Swapping side chains on a nanobody against an NTF2-related export protein

The nanobody covers a mostly helical face of an arthropod NTF2-related export protein, along with neighbouring loops and strands. This surface mixes aromatic and aliphatic side chains with polar and charged ones. All structures and binding effects described here are computed predictions, not experimental measurements.

Target: MSLNPQYEEIGKGFVQQYYAIFDDPVNRENVVHFYSATDSFMTFEGRQIQGAPKILEKVQSLSFQKISIVITTVDSQPTFDGGVLISVLGRLKCDDDPPHSFSQIFLLKPNGGSFLVAHDIFRLNIHNSA

Starting nanobody: QVQLQESGGGLVQPGGSLRLSCAASGRTDNTVGSSWFRQAPGKEREFVAVAIRSGDRTFYADSVQGRFTVSRDDAKNTVYLQMNSLKPEDTAVYYCAIFILREDGGFHLYWGQGTQVTVSA

This is the structural model for those sequences.
């Protein structure tokens, strides 16, 4: 079992591609093609969702909002099975709301010479104080 | 299974122009986007531009916005990078990359071998 020596390039390439698609409200749902019907798990603001069909439903629920995304930091690590763990920090602005920081984690799993998004964790960096 | 061939690099004076090409061979039916990255000596590889097939959208790094234009010729299976108003800091090896979706979910990422661009002061 070996680490993928191109983990940094793969991580940077993936993040750029993912958010370029996601930033376009007309084509945002096309990010679903990075996921698998059986092997992908998303946690979105604490809500757990499994499989590309359910992930598509979640992404479609967001399409009512104008979203502007700026990525500030991308960190990548190779995994021992040849995948890539990616941590993203950025800011997003929904509609007329103030911008919010967010964090997103992707795990790219190798799959027959390719990759799929096996894990995806998204959080707005909003800390409850009530 | 997919091979990418960059061309069009070379030596150019500041203010000059170059046009890079990236020709793809093999199965490219499900290409989502075609990107350009560059790597200067001693630096990490960085994003330059992308042409997204869906919606025919393009995106650029801030450092090249307004000077570089990415475009696609789907009939020739080729993506181009038109580089205008070149500066010494644009000196790098330029790589193309394409993302190809799998029908059952997931993607392939393919890289070219790179083409050298040198902008002499």
């Amino acid at each position: 079992m070996s680490l993928n020596p191109q983990y940094e390039e793969i991580g940077k390439g993936f993040v750029q591609q993912y958010y370029a698609i996601f930033d376009d409200p007309v084509n945002r749902e096309n990010v679903v093609h990075f996921y698998s019907a059986t092997d992908s798990f998303m946690t979105f603001e604490g809500r757990q969702i499994q499989g590309a069909p359910k992930i598509l439903e979640k992404v479609q629920s967001l399409s009512f909002q104008k979203i502007s995304i700026v990525i500030t930091t991308v960190d990548s690590q190779p995994t021992f099975d040849g995948g890539v763990l990616i941590s993203v920090l950025g800011r997003l602005k929904c509609d007329d709301d103030p911008p919010h920081s967010f964090s997103q984690i992707f795990l790219l799993k190798p799959n027959g010479g390719s990759f799929l998004v096996a894990h995806d964790i998204f959080r707005l960096n909003i800390h409850n104080s009530a | 299974q997919v091979q990418l061939q960059e061309s069009g690099g070379g030596l150019v004076q500041p203010g000059g122009s170059l046009r890079l090409s990236c020709a793809a061979s093999g199965r490219t039916d499900n290409t989502v986007g075609s990107s350009w990255f560059r790597q200067a000596p001693g630096k990490e590889r960085e994003f330059v531009a992308v042409a997204i097939r869906s919606g025919d959208r393009t995106f650029y790094a801030d450092s090249v916005q307004g000077r570089f234009t990415v475009s696609r010729d789907d009939a020739k299976n080729t993506v181009y990078l038109q580089m205008n108003s070149l500066k010494p800091e644009d000196t790098a090896v330029y790589y193309c990359a394409i993302f190809i979706l799998r029908e059952d979910g997931g993607f392939h990422l393919y890289w070219g071998q790179g083409t050298q661009v040198t902008v002499s002061a």

Residues are numbered sequentially along each chain, not by an antibody scheme. Every swap is in the nanobody, and each mutant is built on and compared with the working design, the best so far.

The first mutant is F107K in CDR3. F107 rests against target F14, F34, L108 and F115, and forms a backbone hydrogen bond with F115. Predicted binding is greatly reduced, and the mutant has no reliable pose. Lysine probably cannot replace an aromatic ring here, because its charge would sit among nonpolar groups.

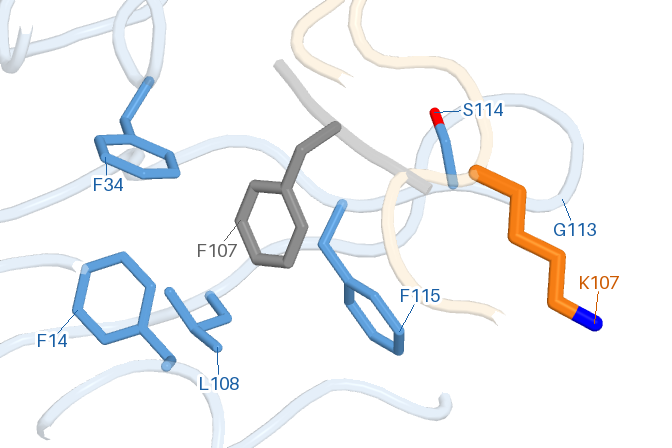
F107K overlaid on the starting pose near target F14, F34, L108 and F115, with the old side chain gray, the new one orange and target residues blue. These views use one predicted model apiece and draw its polar contacts as dashes; a bond that most other predictions lack is treated as absent in the text.

L109F changes a CDR3 leucine that contacts target I10. The swap leaves predicted binding sharply reduced. The ring reaches target E9, I10 and G13, and nanobody S35 gains a hydrogen bond to target Q17. These extra contacts do not explain the loss, although the ring may be too bulky beside the helix.

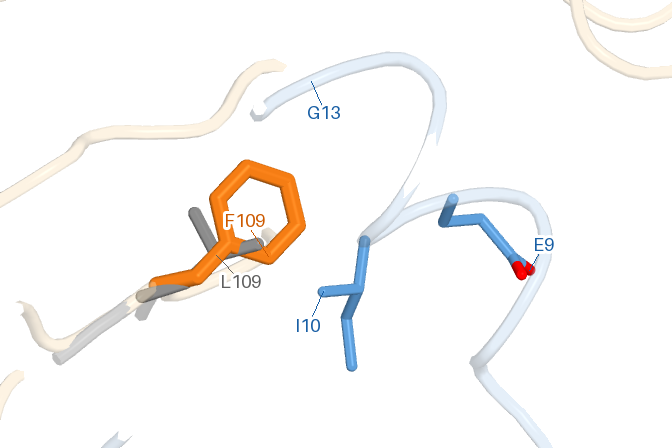
L109F with target E9, I10 and G13.

G106L/F107L alters both the ring in the nonpolar cluster and the adjacent glycine, whose backbone hydrogen-bonds to that of target H33. Predicted binding is strongly reduced, with no dependable pose. Leucine may fill the ring's space poorly, or a leucine at 106 may disturb the loop; the pair cannot distinguish these.

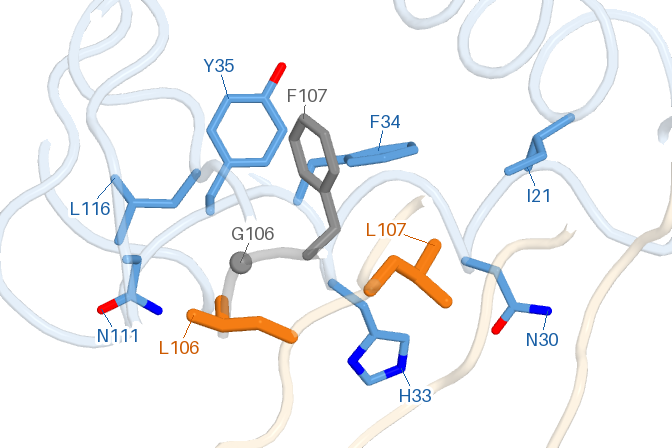
G106L/F107L near target H33, F34, Y35 and L116.

In I52L/H108S, the CDR2 isoleucine lies against target A20 and I21, while the CDR3 histidine touches target S114 and hydrogen-bonds to the backbone of G113. Predicted binding is greatly improved, and this becomes the working design. L52 contacts target I21 and N27, whereas S108 only grazes its neighbours. Nanobody S54 gains a backbone hydrogen bond to target N27, and nanobody R57 reaches target V26. CDR2 may be better seated, but neither swap can take the credit from this mutant alone.

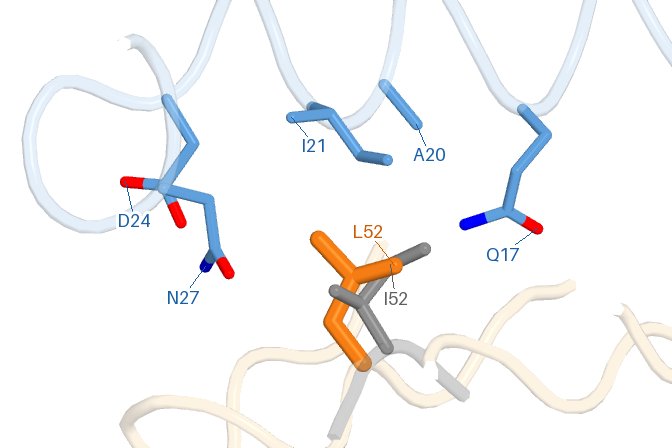
I52L with target A20, I21, D24 and N27.

L52V/L109V shortens two leucines, one against target I21 and N27, the other against target I10. The pair gives reduced predicted binding. V52 contacts target A20 instead, V109 has no persistent partner, and the S54 backbone bond to target N27 disappears. Either valine may be too short for its site.

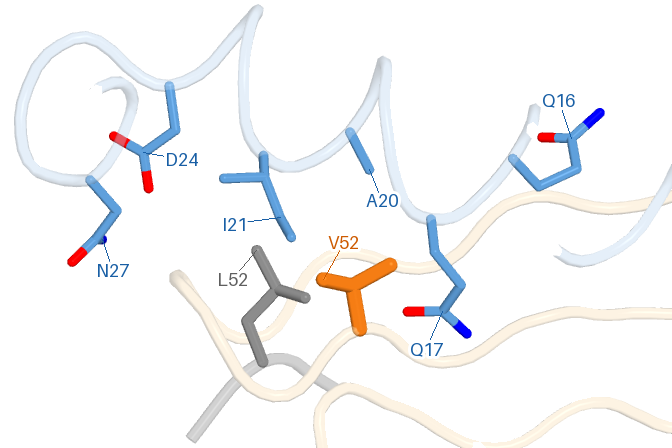
L52V with target A20, I21 and N27.

L52M/D104I replaces the same CDR2 leucine along with a CDR3 aspartate that only brushes target N111. Predicted binding is essentially unchanged, so the working design stays. M52 lies on target Q17 and A20, and I104 makes no lasting contact. Flexible methionine may find an alternative fit, though the two swaps could also offset each other.

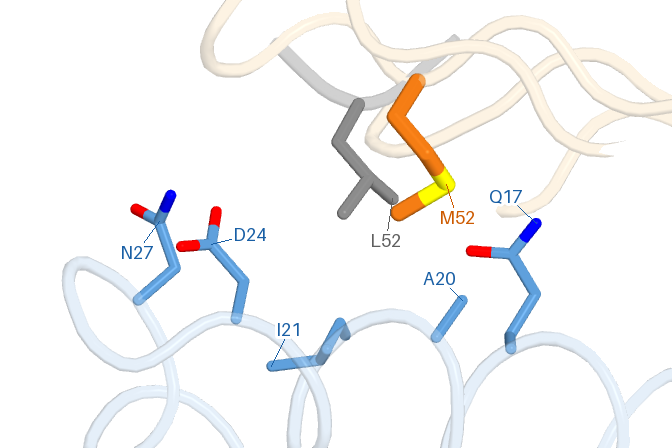
L52M with target Q17, A20, I21 and N27.

G106E adds a side chain to the glycine whose backbone bonds to target H33. Here predicted binding is improved, and the swap is carried forward. E106 hydrogen-bonds to target N111 and lies against N111, S114 and L116. Nanobody F107 now also touches target L116, and nanobody S108 hydrogen-bonds to target S114. Glutamate seems to suit this site because its methylene groups can cover a leucine while its tip meets a polar partner.

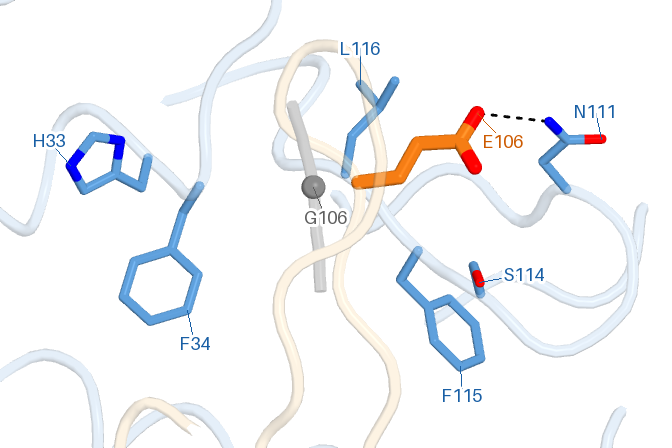
G106E with target H33, N111, S114 and L116.

L52I restores the original residue in place of the leucine touching target I21 and N27. Predicted binding is reduced by a wide margin. I52 contacts target A20, and nanobody R57 loses target V26. This single swap suggests that leucine contributed much of the earlier double mutant's gain. Isoleucine and valine both branch next to the backbone, unlike leucine and methionine, so shape probably matters more here than hydrophobicity alone.

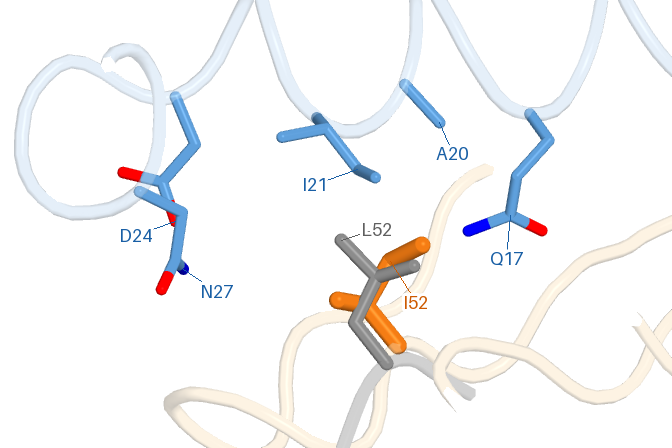
L52I with target A20, I21 and N27.

F107D puts an acid in place of the ring, which now contacts target F14, F34, L108, F115 and L116. The result is heavily reduced predicted binding and no trustworthy pose. Aspartate would probably leave much of the space empty and be costly to strip of water.

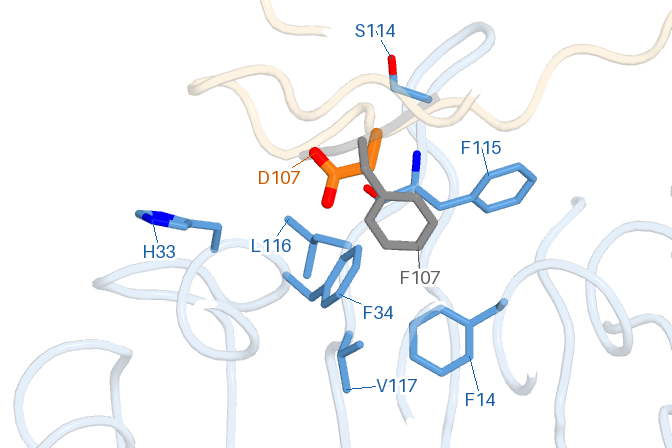
F107D overlaid on the working design's pose near target F14, F34, F115 and L116.

F107R offers the same target cluster a long side chain with a flat, positively charged tip. Again predicted binding is greatly reduced, and no pose is convincing. Charges of both signs fare badly at 107, which suggests that the site needs a nonpolar occupant.

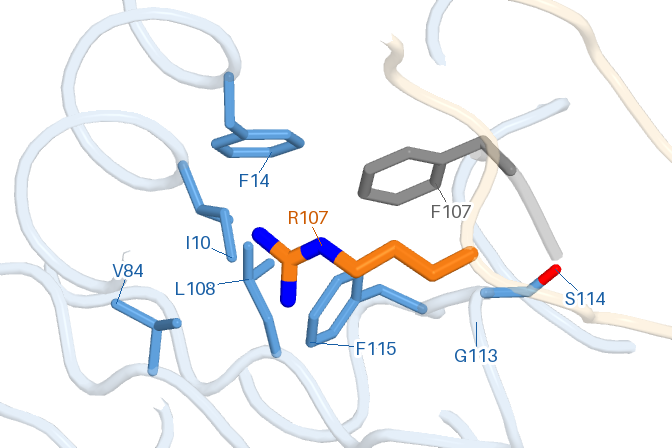
F107R overlaid on the working design's pose near target I10, F14, L108 and F115.

D104H changes an aspartate that, in the current working design, touches target S36 and hydrogen-bonds to the backbone of A37. Predicted binding stays about the same, and the swap is not kept. H104 only skims target S36 and L116, so the aspartate's bond appears to add little, perhaps because water can replace it.

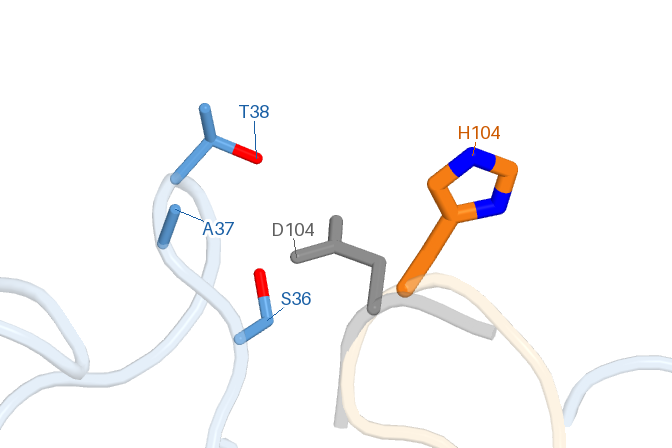
D104H with target S36, A37 and T38.

V32L/F99I pairs a CDR1 valine that just reaches target Q17 and I21 with a CDR3 phenylalanine lying on target G13, F14 and Q17. Together they give improved predicted binding and form the new working design. L32 contacts target I21 and F34, and I99 contacts target Q17 and F34. Nanobody G33, through its backbone, and S35 both gain hydrogen bonds to target Q17. Lengthening one side chain while trimming the other may let the surfaces fit more closely, but their separate effects are unknown.

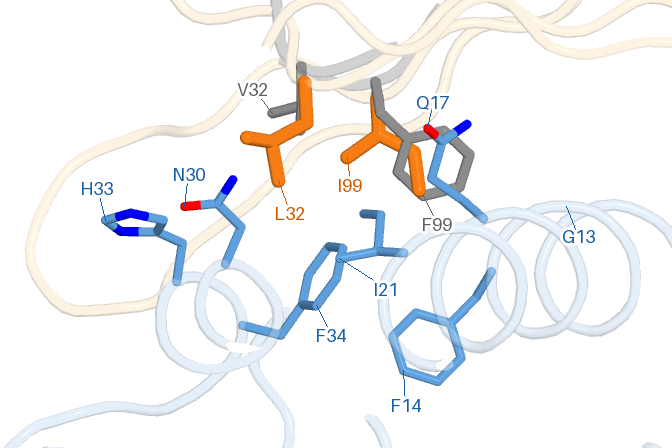
V32L/F99I with target F14, Q17, I21 and F34.

L32R places a charge where leucine meets target I21 and F34. With this swap, predicted binding is reduced. R32 keeps target I21 but trades F34 for N30, and the nanobody's G33 bond to target Q17 is lost. Arginine probably favors the polar neighbour and leaves the aromatic ring less well covered.

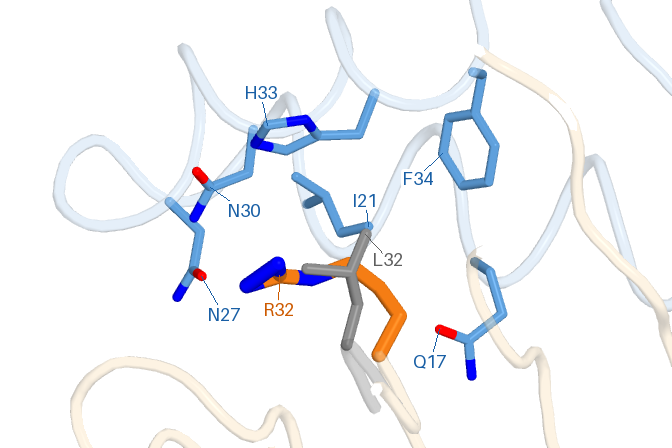
L32R with target I21, N30 and F34.

G105P changes a CDR3 glycine in faint contact with target H33 through S36, F115 and L116. Predicted binding comes out reduced. P105 presses on target F34, Y35, S36 and L116, and nanobody D104 shifts its hydrogen bond from target A37 to H33. In CDR1, L32 loses target I21 and G33 loses target Q17. The rigid proline may gain local contact at the expense of the wider fit.

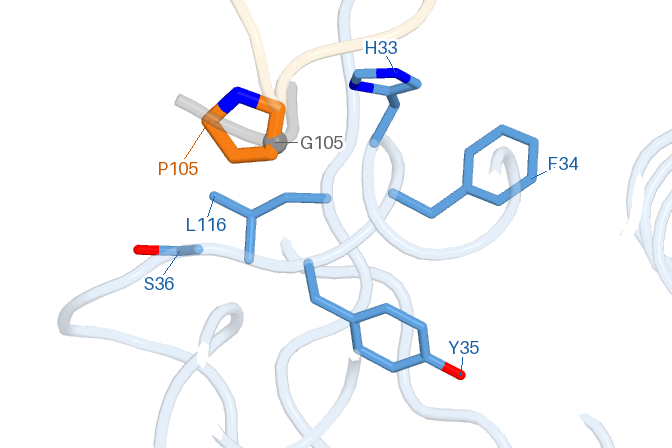
G105P with target F34, Y35, S36 and L116.

S108R enlarges a serine that hydrogen-bonds to target S114. Predicted binding is effectively unchanged, and serine is retained. R108 also bonds to S114 and rests against target G113 and S114, so the position seems to have room for a long polar side chain without rewarding it.

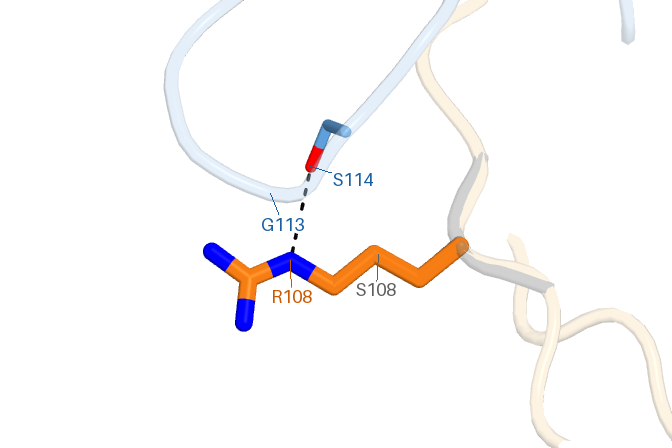
S108R with target G113 and S114.

D104G removes a side chain that now hydrogen-bonds to both target S36 and the backbone of A37. This too leaves predicted binding about unchanged, and the working design stands. G104 only brushes target Y35, S36 and L116, further suggesting that these hydrogen bonds are dispensable.

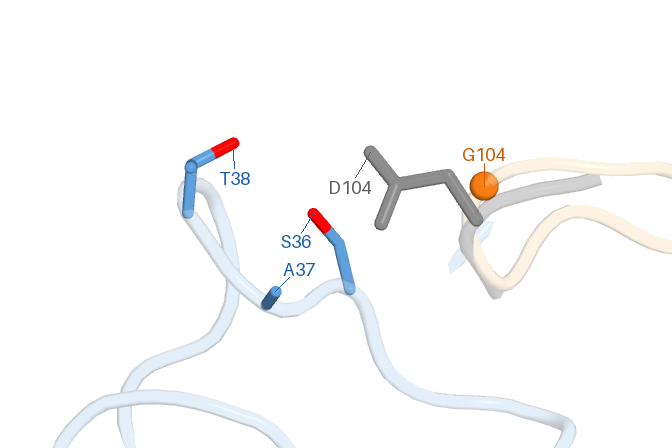
D104G with target S36, A37 and T38.

The best design overall carries V32L/I52L/F99I/G106E/H108S. Its modelled interface is confident, and its predicted binding is greatly improved over the start.

Final nanobody: QVQLQESGGGLVQPGGSLRLSCAASGRTDNTLGSSWFRQAPGKEREFVAVALRSGDRTFYADSVQGRFTVSRDDAKNTVYLQMNSLKPEDTAVYYCAIIILREDGEFSLYWGQGTQVTVSA

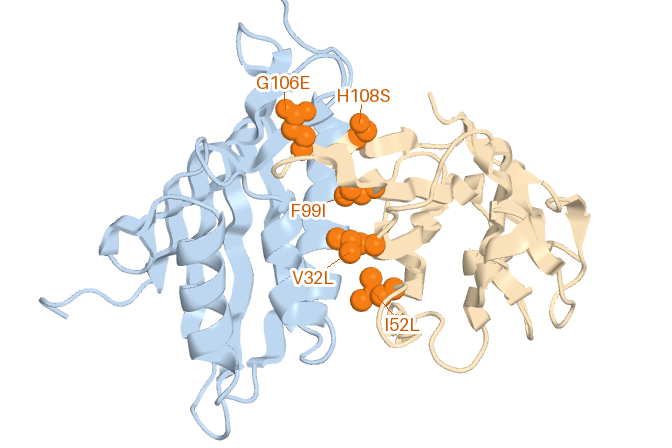
The final complex, with the target pale blue, the nanobody pale orange and side chains that differ from the start as orange spheres.

Against this target, the predictions favor a phenylalanine at nanobody position 107, set among target F14, F34, L108, F115 and L116, with glutamate at 106 reaching target N111. They favor leucine at 52 against target I21 and N27, and the pairing of L32 and I99 around target F34, accompanied by CDR1 hydrogen bonds to target Q17. Outside these sites, the final model has salt bridges from nanobody E44 to target K12 and from nanobody R57 to target D24, though no swap tests them. Positions 104 and 108 appear more forgiving.

The predictions argue against charge at 107, arginine at 32, branching next to the backbone at 52, proline at 105 and phenylalanine at 109. Added contacts alone are a poor guide: the favored side chains appear to match their own site without disturbing the rest of the interface.